User: The target is a STAS domain-containing protein from Planctomycetia.

Target sequence: MSSDADLTNEFFQVKRHGDVAVIVPSPQVEDLPETLLQPAAELVLAPLKEDPPNQIIVDLSAVSYFGSAFITFLLRCHHLLNSRGSELVLAGVNPNIRELLRITNLEMYWALYDTAAEAISALGSAD

Starting minibinder sequence: MSKEEIEREMTSKVAEYQSLFLELYRQGKIPSDKVNELKRKFLDAYLSMDPDDEDTAEEVRDTYREAREEIKKQLAQ

Co-folded model of the target and the binder:
Amino acid sequence: MSSDADLTNEFFQVKRHGDVAVIVPSPQVEDLPETLLQPAAELVLAPLKEDPPNQIIVDLSAVSYFGSAFITFLLRCHHLLNSRGSELVLAGVNPNIRELLRITNLEMYWALYDTAAEAISALGSAD
Amino acid sequence: MSKEEIEREMTSKVAEYQSLFLELYRQGKIPSDKVNELKRKFLDAYLSMDPDDEDTAEEVRDTYREAREEIKKQLAQ
């Protein structure tokens, strides 16, 4: 399992900034099938379930496209935060990603920012 | 069913549905009003589901079934 955890960590990086966790997916998630992406996602989400942040930002700056498997990952993040009364934040949302979220009717459920720095600044100034 | 199993079931349903919806756009089709209505009901049910509340889980199953059926009809047109 440790070798699977190492490979999974290459797909998702987590950086913590106080009570905010920033998850940074690599470009490789664009083509990952469900059977690989969900276990990789679990390795980064499980620690967040044990020591929950007040907020999660998913930084999509390295991602230009994603399919249903990655949408499922975003929904898992949503549910983790929803039980705590927080909303998921997406950053690095370029026009292609914004259109994918619009098409799937997910744009209305989450706060979208052009960069992670803008997202972090907005969350810090509000609290 | 365990809460974890319910969450996996519903997440899998959303993934399948979103794949069908993206296929509609790939075909150059505009979702009908009925498809959009049923999608919204399904996503709202899923996003507000409480795994500890069987009624909310069953609502996700019911709305998924209706949304999937309608979008498959449009894909077949």
């Amino acid at each position: 399992m440790s070798s699977d955890a190492d490979l999974t960590n290459e797909f998702f990086q987590v950086k913590r900034h106080g009570d905010v966790a920033v998850i940074v997916p690599s470009p490789q998630v664009e083509d990952l099938p469900e059977t690989l992406l969900q276990p990789a996602a679990e390795l980064v989400l499980a620690p967040l379930k044990e020591d929950p942040p007040n907020q999660i930002i998913v930084d999509l700056s390295a991602v230009s496209y994603f399919g249903s498997a990655f949408i499922t990952f975003l929904l898992r993040c949503h549910h983790l935060l929803n039980s705590r009364g927080s909303e998921l934040v997406l950053a690095g949302v370029n026009p292609n990603i914004r259109e994918l979220l619009r098409i799937t009717n997910l744009e209305m459920y989450w706060a979208l920012y052009d960069t992670a720095a803008e997202a972090i600044s907005a969350l810090g100034s509000a609290d | 069913m365990s809460k974890e199993e319910i969450e996996r079931e519903m997440t899998s349903k959303v993934a399948e549905y979103q794949s069908l919806f993206l296929e509609l756009y790939r075909q150059g089709k505009i979702p009908s009003d009925k498809v959009n209505e049923l999608k919204r009901k399904f996503l709202d049910a899923y996003l507000s589901m409480d795994p500890d509340d069987e009624d909310t889980a069953e609502e996700v199953r019911d709305t998924y079934r209706e949304a999937r059926e309608e979008i498959k009809k449009q894909l077949a047109q």

Advisor: All structures and binding effects here are predictions and may be mistaken.

User: Does the binder's L43F mutant bind the target less well than the starting design?

Advisor: No, it is predicted to bind about as well. Neither design settles into a reliable position on the target, so contacts cannot be assigned to Leu43 or Phe43 in the binder's second helix. The start remains the parent, the design on which mutations are made.

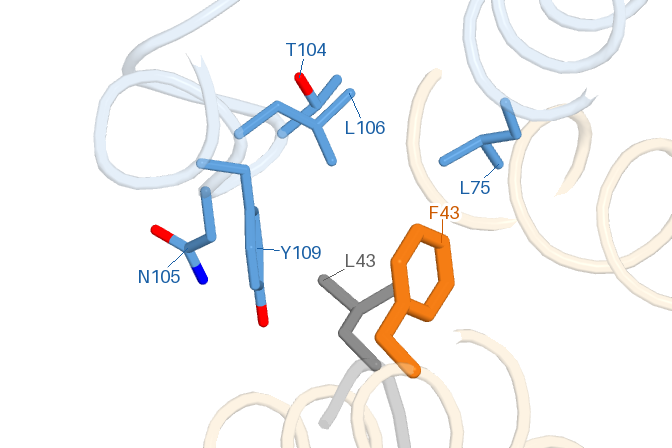
L43F, with the old side chain in gray, the new one in orange, and target Leu75, Thr104, Asn105, Leu106 and Tyr109 in blue. Here and below, any dashes link polar atoms that lie close in one sampled model; the text follows the consensus of the predictions, so the two can differ.

User: Consider A15Y with Y46Q. Does the pair raise, lower or preserve binding?

Advisor: It roughly preserves predicted binding. The binder gains a ring in its first helix and loses one in its second, and its placement is still uncertain. The parent stays.

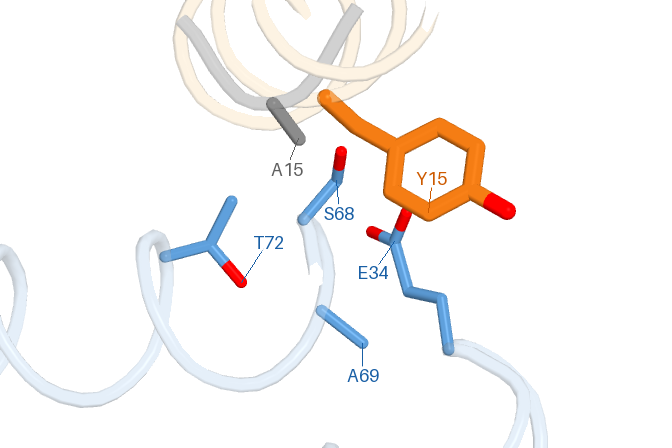
A15Y beside target Glu34, Ser68, Ala69 and Thr72.

User: Could R40T boost affinity for the target?

Advisor: No, binding is expected to stay level. Removing this positive charge from the second helix yields no dependable binding mode, and the mutation is set aside.

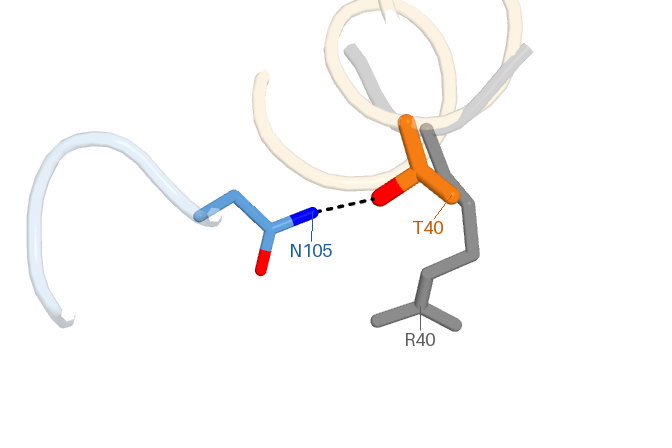
R40T beside target Asn105.

User: V14W, A15R, L22Y and D44F together: keep or toss?

Advisor: Toss; predicted binding worsens. All four side chains grow, three in the first helix and one in the second. With neither complex reliably modelled, contacts cannot explain the loss.

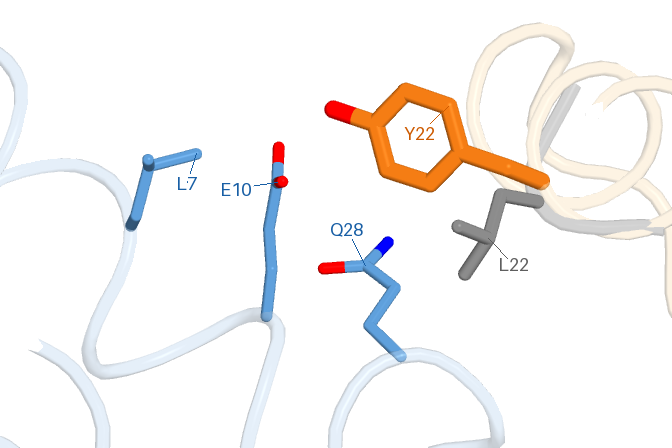
L22Y with target Leu7, Glu10 and Gln28, the old binder superimposed on the new pose.

User: If A15Y alone is made, is the result a stronger or weaker binder?

Advisor: Far stronger, by prediction. Unlike the Ala15 parent, this mutant has a well-defined position, with Tyr15 lying against target Glu34, Ser68, Ala69 and Thr72. The larger side chain probably reaches a patch that alanine cannot span. The same mutation brings no gain alongside Y46Q, which suggests that binder Tyr46 matters too. The A15Y mutant becomes the parent.

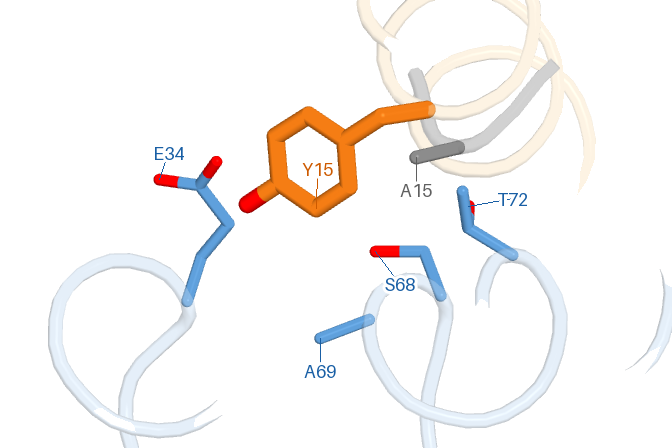
A15Y among target Glu34, Ser68, Ala69 and Thr72.

User: Does a mutant with Y15H, Y25H, K39I and Y46W bind less well than this parent?

Advisor: Yes, far less well in the prediction, and the binder shifts. His15 retains only target Ser68 from the patch, while His25 still meets target Ile103. Ile39 trades lysine's hydrogen bond to the target Thr104 backbone for contact with Asn105, and Trp46 keeps target Leu75 but loses His79.

Binder Glu7, Thr11 and Val14 also lose their respective target partners, Lys49, Arg76 and Thr72. The first helix seems to loosen, though no single mutation can be blamed. None is kept.

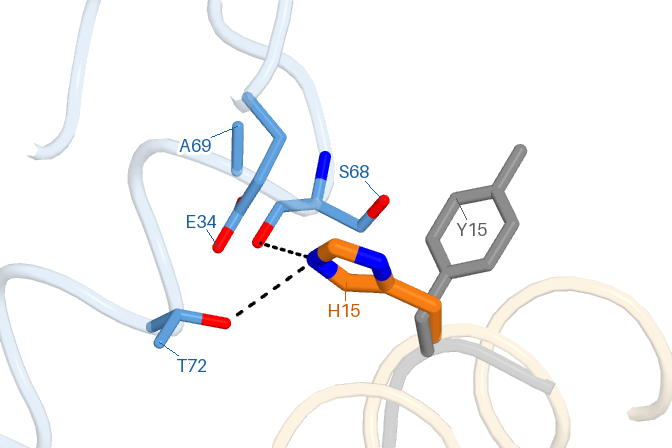
Y15H with target Glu34, Ser68, Ala69 and Thr72, the old binder superimposed on the new pose.

User: Consider L47A. Does it raise, lower or preserve binding?

Advisor: It lowers predicted binding. Leu47, in the second helix, rests against target His78, His79 and Tyr109 and makes a backbone hydrogen bond to Asn82. Ala47 makes backbone bonds to both His79 and Asn82 but loses the packing, and binder Thr11 parts from target Arg76. Leucine's nonpolar bulk appears to be worth more than the added bond, so it stays.

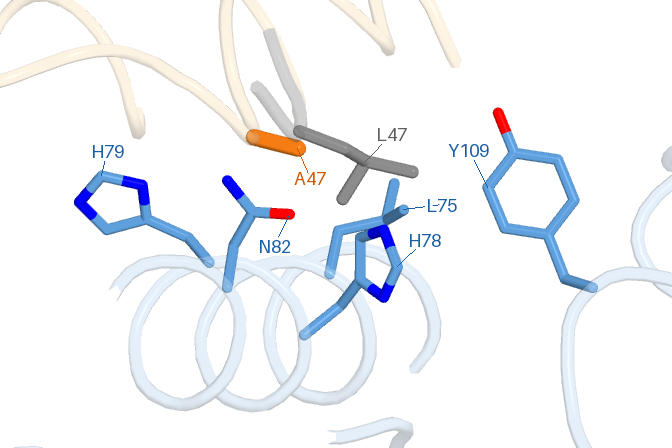
L47A near target Leu75, His78, His79, Asn82 and Tyr109.

User: Could E7R with S19N boost affinity?

Advisor: No, computed binding falls sharply, and the binder can no longer be placed reliably. In the parent's first helix, Glu7 forms a salt bridge with target Lys49, and Ser19 hydrogen-bonds to target Ser68. Arginine may repel that lysine, and asparagine may fit poorly in serine's place, but the effects are not separated. Both are dropped.

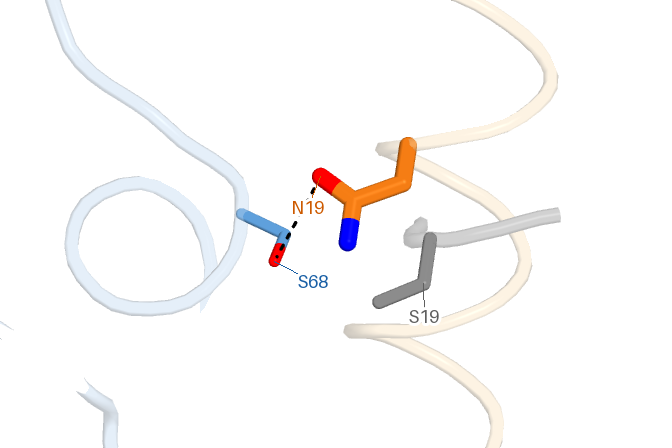
S19N beside target Ser68.

User: F21V with Y46I: keep or toss?

Advisor: Toss; modelled binding is much worse. Binder Phe21 touches target Thr104, whereas Val21 meets Ile103. Binder Tyr46 covers target Leu75 and His79, whereas Ile46 only grazes His79. Binder Tyr15 also loses target Glu34 and Thr72. New contacts elsewhere, such as binder Leu43 with target Asn105, apparently cannot make up for replacing two rings with smaller, branched side chains.

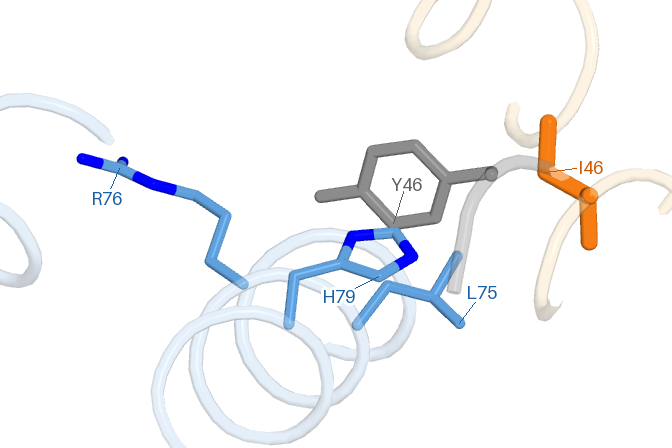
Y46I near target Leu75, Arg76 and His79.

User: With Y15F and L43I, would you call the binder stronger or weaker?

Advisor: Stronger, as predicted against the parent. Phe15 keeps all of tyrosine's target partners, so the hydroxyl looks dispensable. Ile43 retains leucine's contact with target Tyr109 and adds Leu75, although binder Leu47 loses target His79. Isoleucine's branching may suit this nonpolar surface, but this pair alone cannot assign the credit. Both mutations enter the parent.

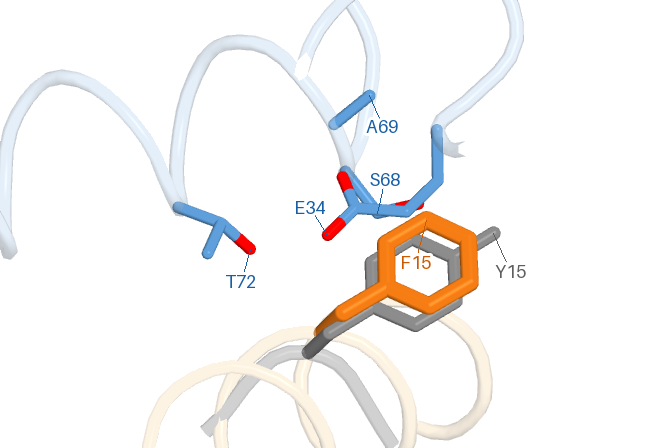
Y15F among target Glu34, Ser68, Ala69 and Thr72.

User: Does the mutant with A57V and D62K bind less well?

Advisor: No, it is expected to bind about equally well. Both positions lie in the binder's third helix, with no lasting target contact before or after. The parent is unchanged.

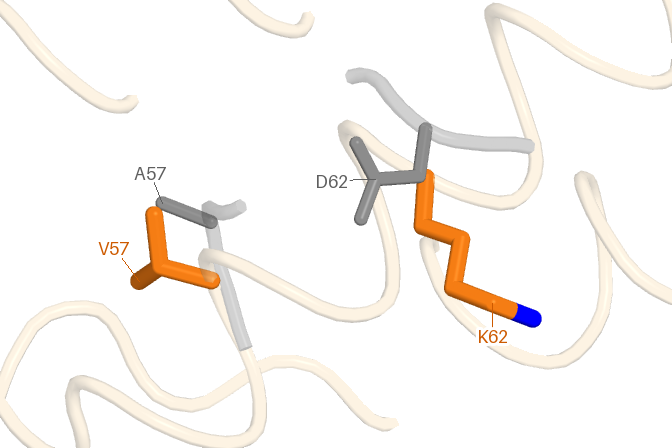
A57V and D62K, with no target residue near enough to show.

User: Consider F15Y. Does it raise, lower or preserve binding?

Advisor: It preserves computed binding. Either ring sits against target Glu34, Ser68, Ala69 and Thr72. Their equivalence points to L43I as the source of the gain from Y15F with L43I. The parent keeps Phe15.

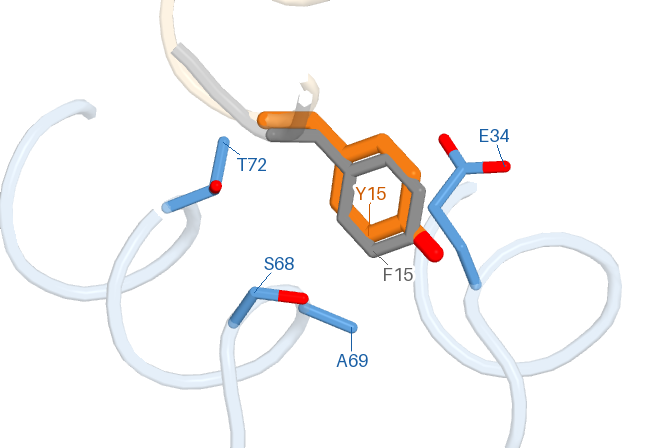
F15Y beside target Glu34, Ser68, Ala69 and Thr72.

User: Could F21M with Y25M strengthen binding?

Advisor: No, a large loss is predicted. In the parent's first helix, Phe21 leans on target Thr104 and Tyr25 on target Ile103, while the mutant has no trustworthy placement. Flexible methionines may support this edge of the interface poorly, though either mutation could be responsible. Neither is kept.

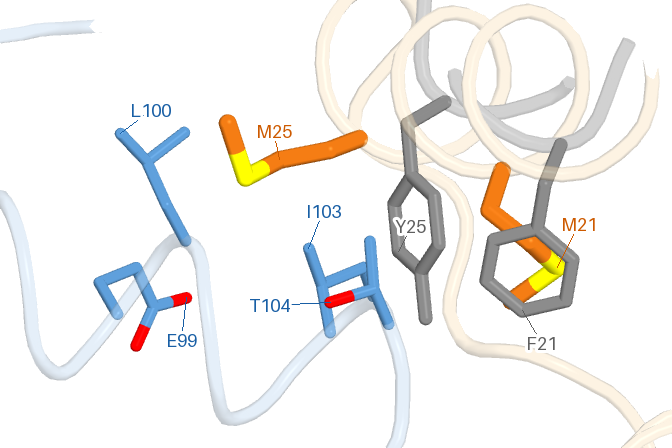
F21M and Y25M near target Glu99, Leu100, Ile103 and Thr104.

User: F15R with S48N: keep or toss?

Advisor: Toss; predicted binding drops steeply. Arg15 keeps target Glu34 and Thr72 and forms a salt bridge with the glutamate, but gives up Ser68 and Ala69. In the second helix, Asn48 hydrogen-bonds to target Asn82, which serine only brushes. The new polar bonds may not repay the lost packing and the cost of shedding water, but neither mutation is isolated.

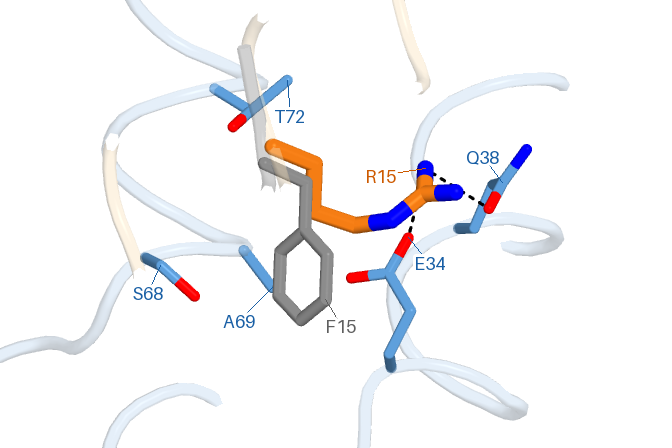
F15R among target Glu34, Gln38, Ser68, Ala69 and Thr72.

User: If E7Q and Q18I are made, is the binder stronger or weaker?

Advisor: Much weaker, by prediction. Neutral Gln7 loses the salt bridge to target Lys49, and binder Thr11 loses target Arg76. Ile18, also in the first helix, touches target Ser68 and Ile71 just as glutamine does. The lost charge pair is a plausible cause, consistent with the mutant containing E7R, but Q18I could contribute. The parent stands.

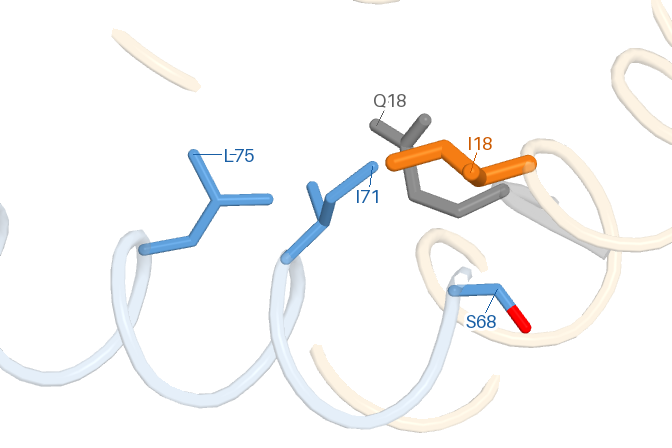
Q18I near target Ser68, Ile71 and Leu75.

User: Does a mutant with F15Y, Y17I, Q18F and Y25L bind less well than the parent?

Advisor: No, it is predicted to bind better. Phe18 keeps glutamine's contacts with target Ser68 and Ile71 and extends to Leu75 and Leu106, while binder Ile43 loses Leu75. Tyr15 holds its patch, now meeting target Thr72 through a backbone hydrogen bond. Leu25 takes over tyrosine's contact with target Ile103, and binder position 17 stays out of steady contact.

A ring among nonpolar target residues makes Q18F an appealing explanation, but the gain belongs to the set. All four enter the parent.

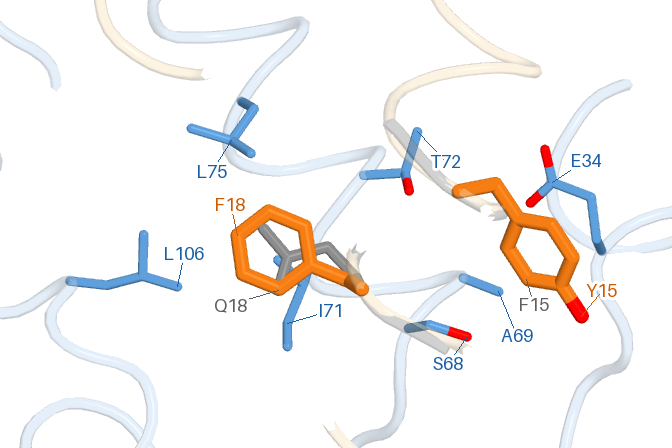
F15Y and Q18F with target Glu34, Ser68, Ala69, Ile71, Thr72, Leu75 and Leu106.

User: Consider D52E. Does it raise, lower or preserve binding?

Advisor: It preserves modelled binding. Neither acid at this binder loop position consistently reaches the target. Binder Thr11 picks up target Gln38 and binder Pro51 picks up target His79, without evident benefit. Asp52 stays.

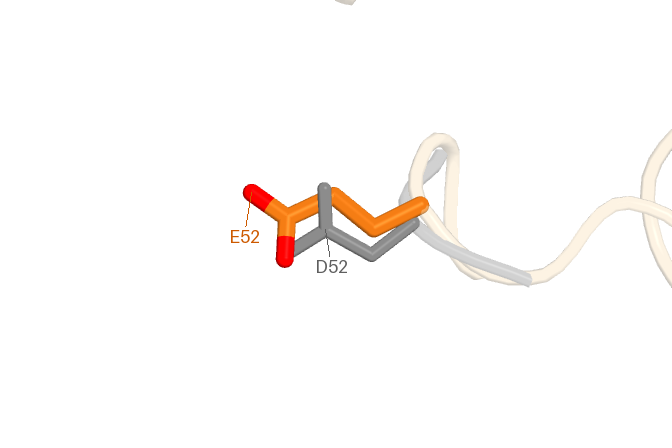
D52E, with no target residue near enough to show.

User: Could T11I, E37K, K39L and S48A boost affinity?

Advisor: No, binding is expected to stay level. Ile11 touches target Arg76 as threonine does, Ala48 skims target Asn82 as serine does, and binder position 37 has no stable partner either way. Leu39 exchanges the bond to the target Thr104 backbone for contact with Asn105, which also gains contacts from binder Asn36 and Arg40. Binder Tyr15 loses its bond to target Thr72. These trades may cancel, and the parent remains.

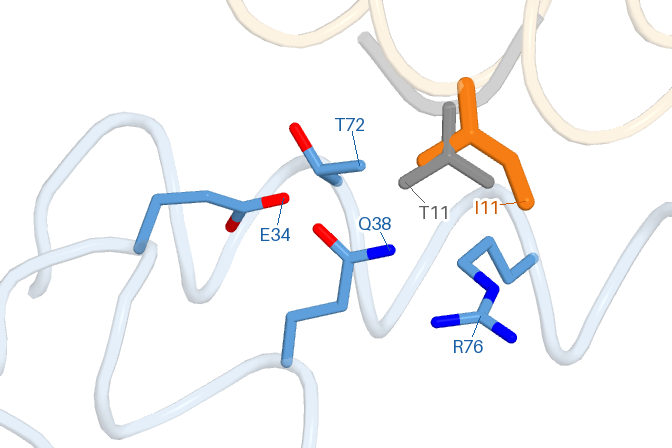
T11I near target Glu34, Gln38, Thr72 and Arg76.

User: Y15N with K39L: keep or toss?

Advisor: Either; predicted binding is about the same, so the parent stays. Asn15 replaces much of the ring's packing with hydrogen bonds to target Glu34, Ser68 and the Ala69 backbone, and keeps the backbone bond to Thr72. Leu39 again moves from target Thr104 to Asn105, with added contacts there from binder Asn36 and Arg40. Binder Phe21 gains target Ile103, while binder Ser19 loses its bond to target Ser68. In this background, polar bonds seem able to stand in for the ring.

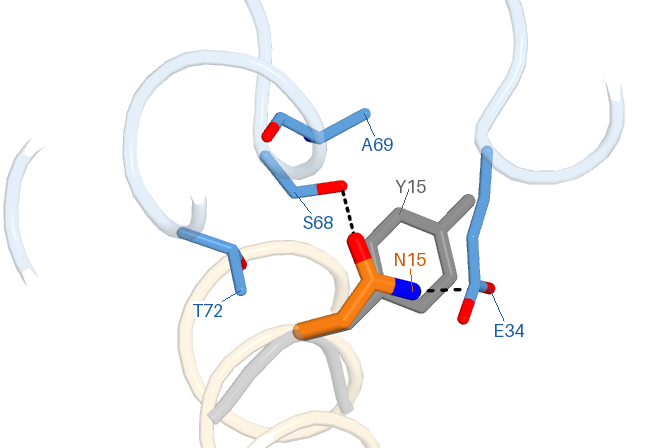
Y15N among target Glu34, Ser68, Ala69 and Thr72.

User: Which design is best overall?

Advisor: The current parent, which carries A15Y, Y17I, Q18F, Y25L and L43I. It is predicted to bind far better than the start, with a confidently modelled interface.

Its sequence: MSKEEIEREMTSKVYEIFSLFLELLRQGKIPSDKVNELKRKFIDAYLSMDPDDEDTAEEVRDTYREAREEIKKQLAQ

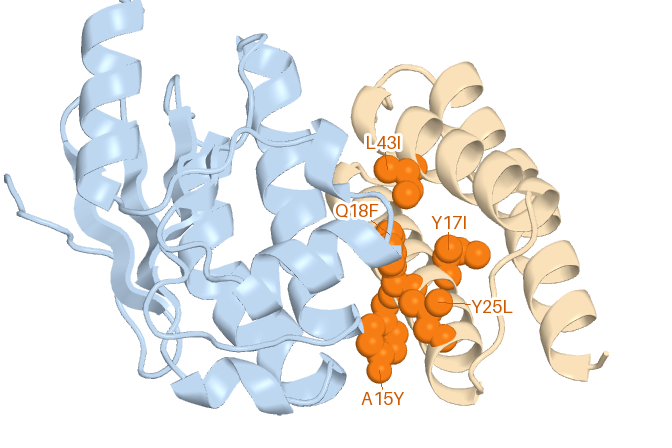
The whole final complex, with the target in pale blue, the binder in pale orange and side chains that differ from the start as orange spheres.

User: What does this target want from a binder?

Advisor: The predictions favor an interface carried by the binder's first two helices. Position 15 does best with a side chain that engages target Glu34, Ser68, Ala69 and Thr72 together: tyrosine or phenylalanine, or asparagine in one background containing Phe18 and Leu39.

Around target Ile71, Leu75, His78, His79, Leu106 and Tyr109, they favor aromatic or nonpolar bulk, supplied by binder Phe18, Ile43, Tyr46 and Leu47. Binder Phe21 and Leu25 cover target Thr104 and Ile103. Polar links complete the interface, including binder Glu7 with target Lys49 and binder Asp44 with target Tyr109, although the bond from binder Lys39 appears replaceable.

The predictions argue against alanine at binder position 15 or 47 and glutamine at 46. On the less certain evidence of combined mutations, they also disfavor histidine or arginine at 15, removing the negative charge at 7, and replacing the rings of Phe21 or Tyr46.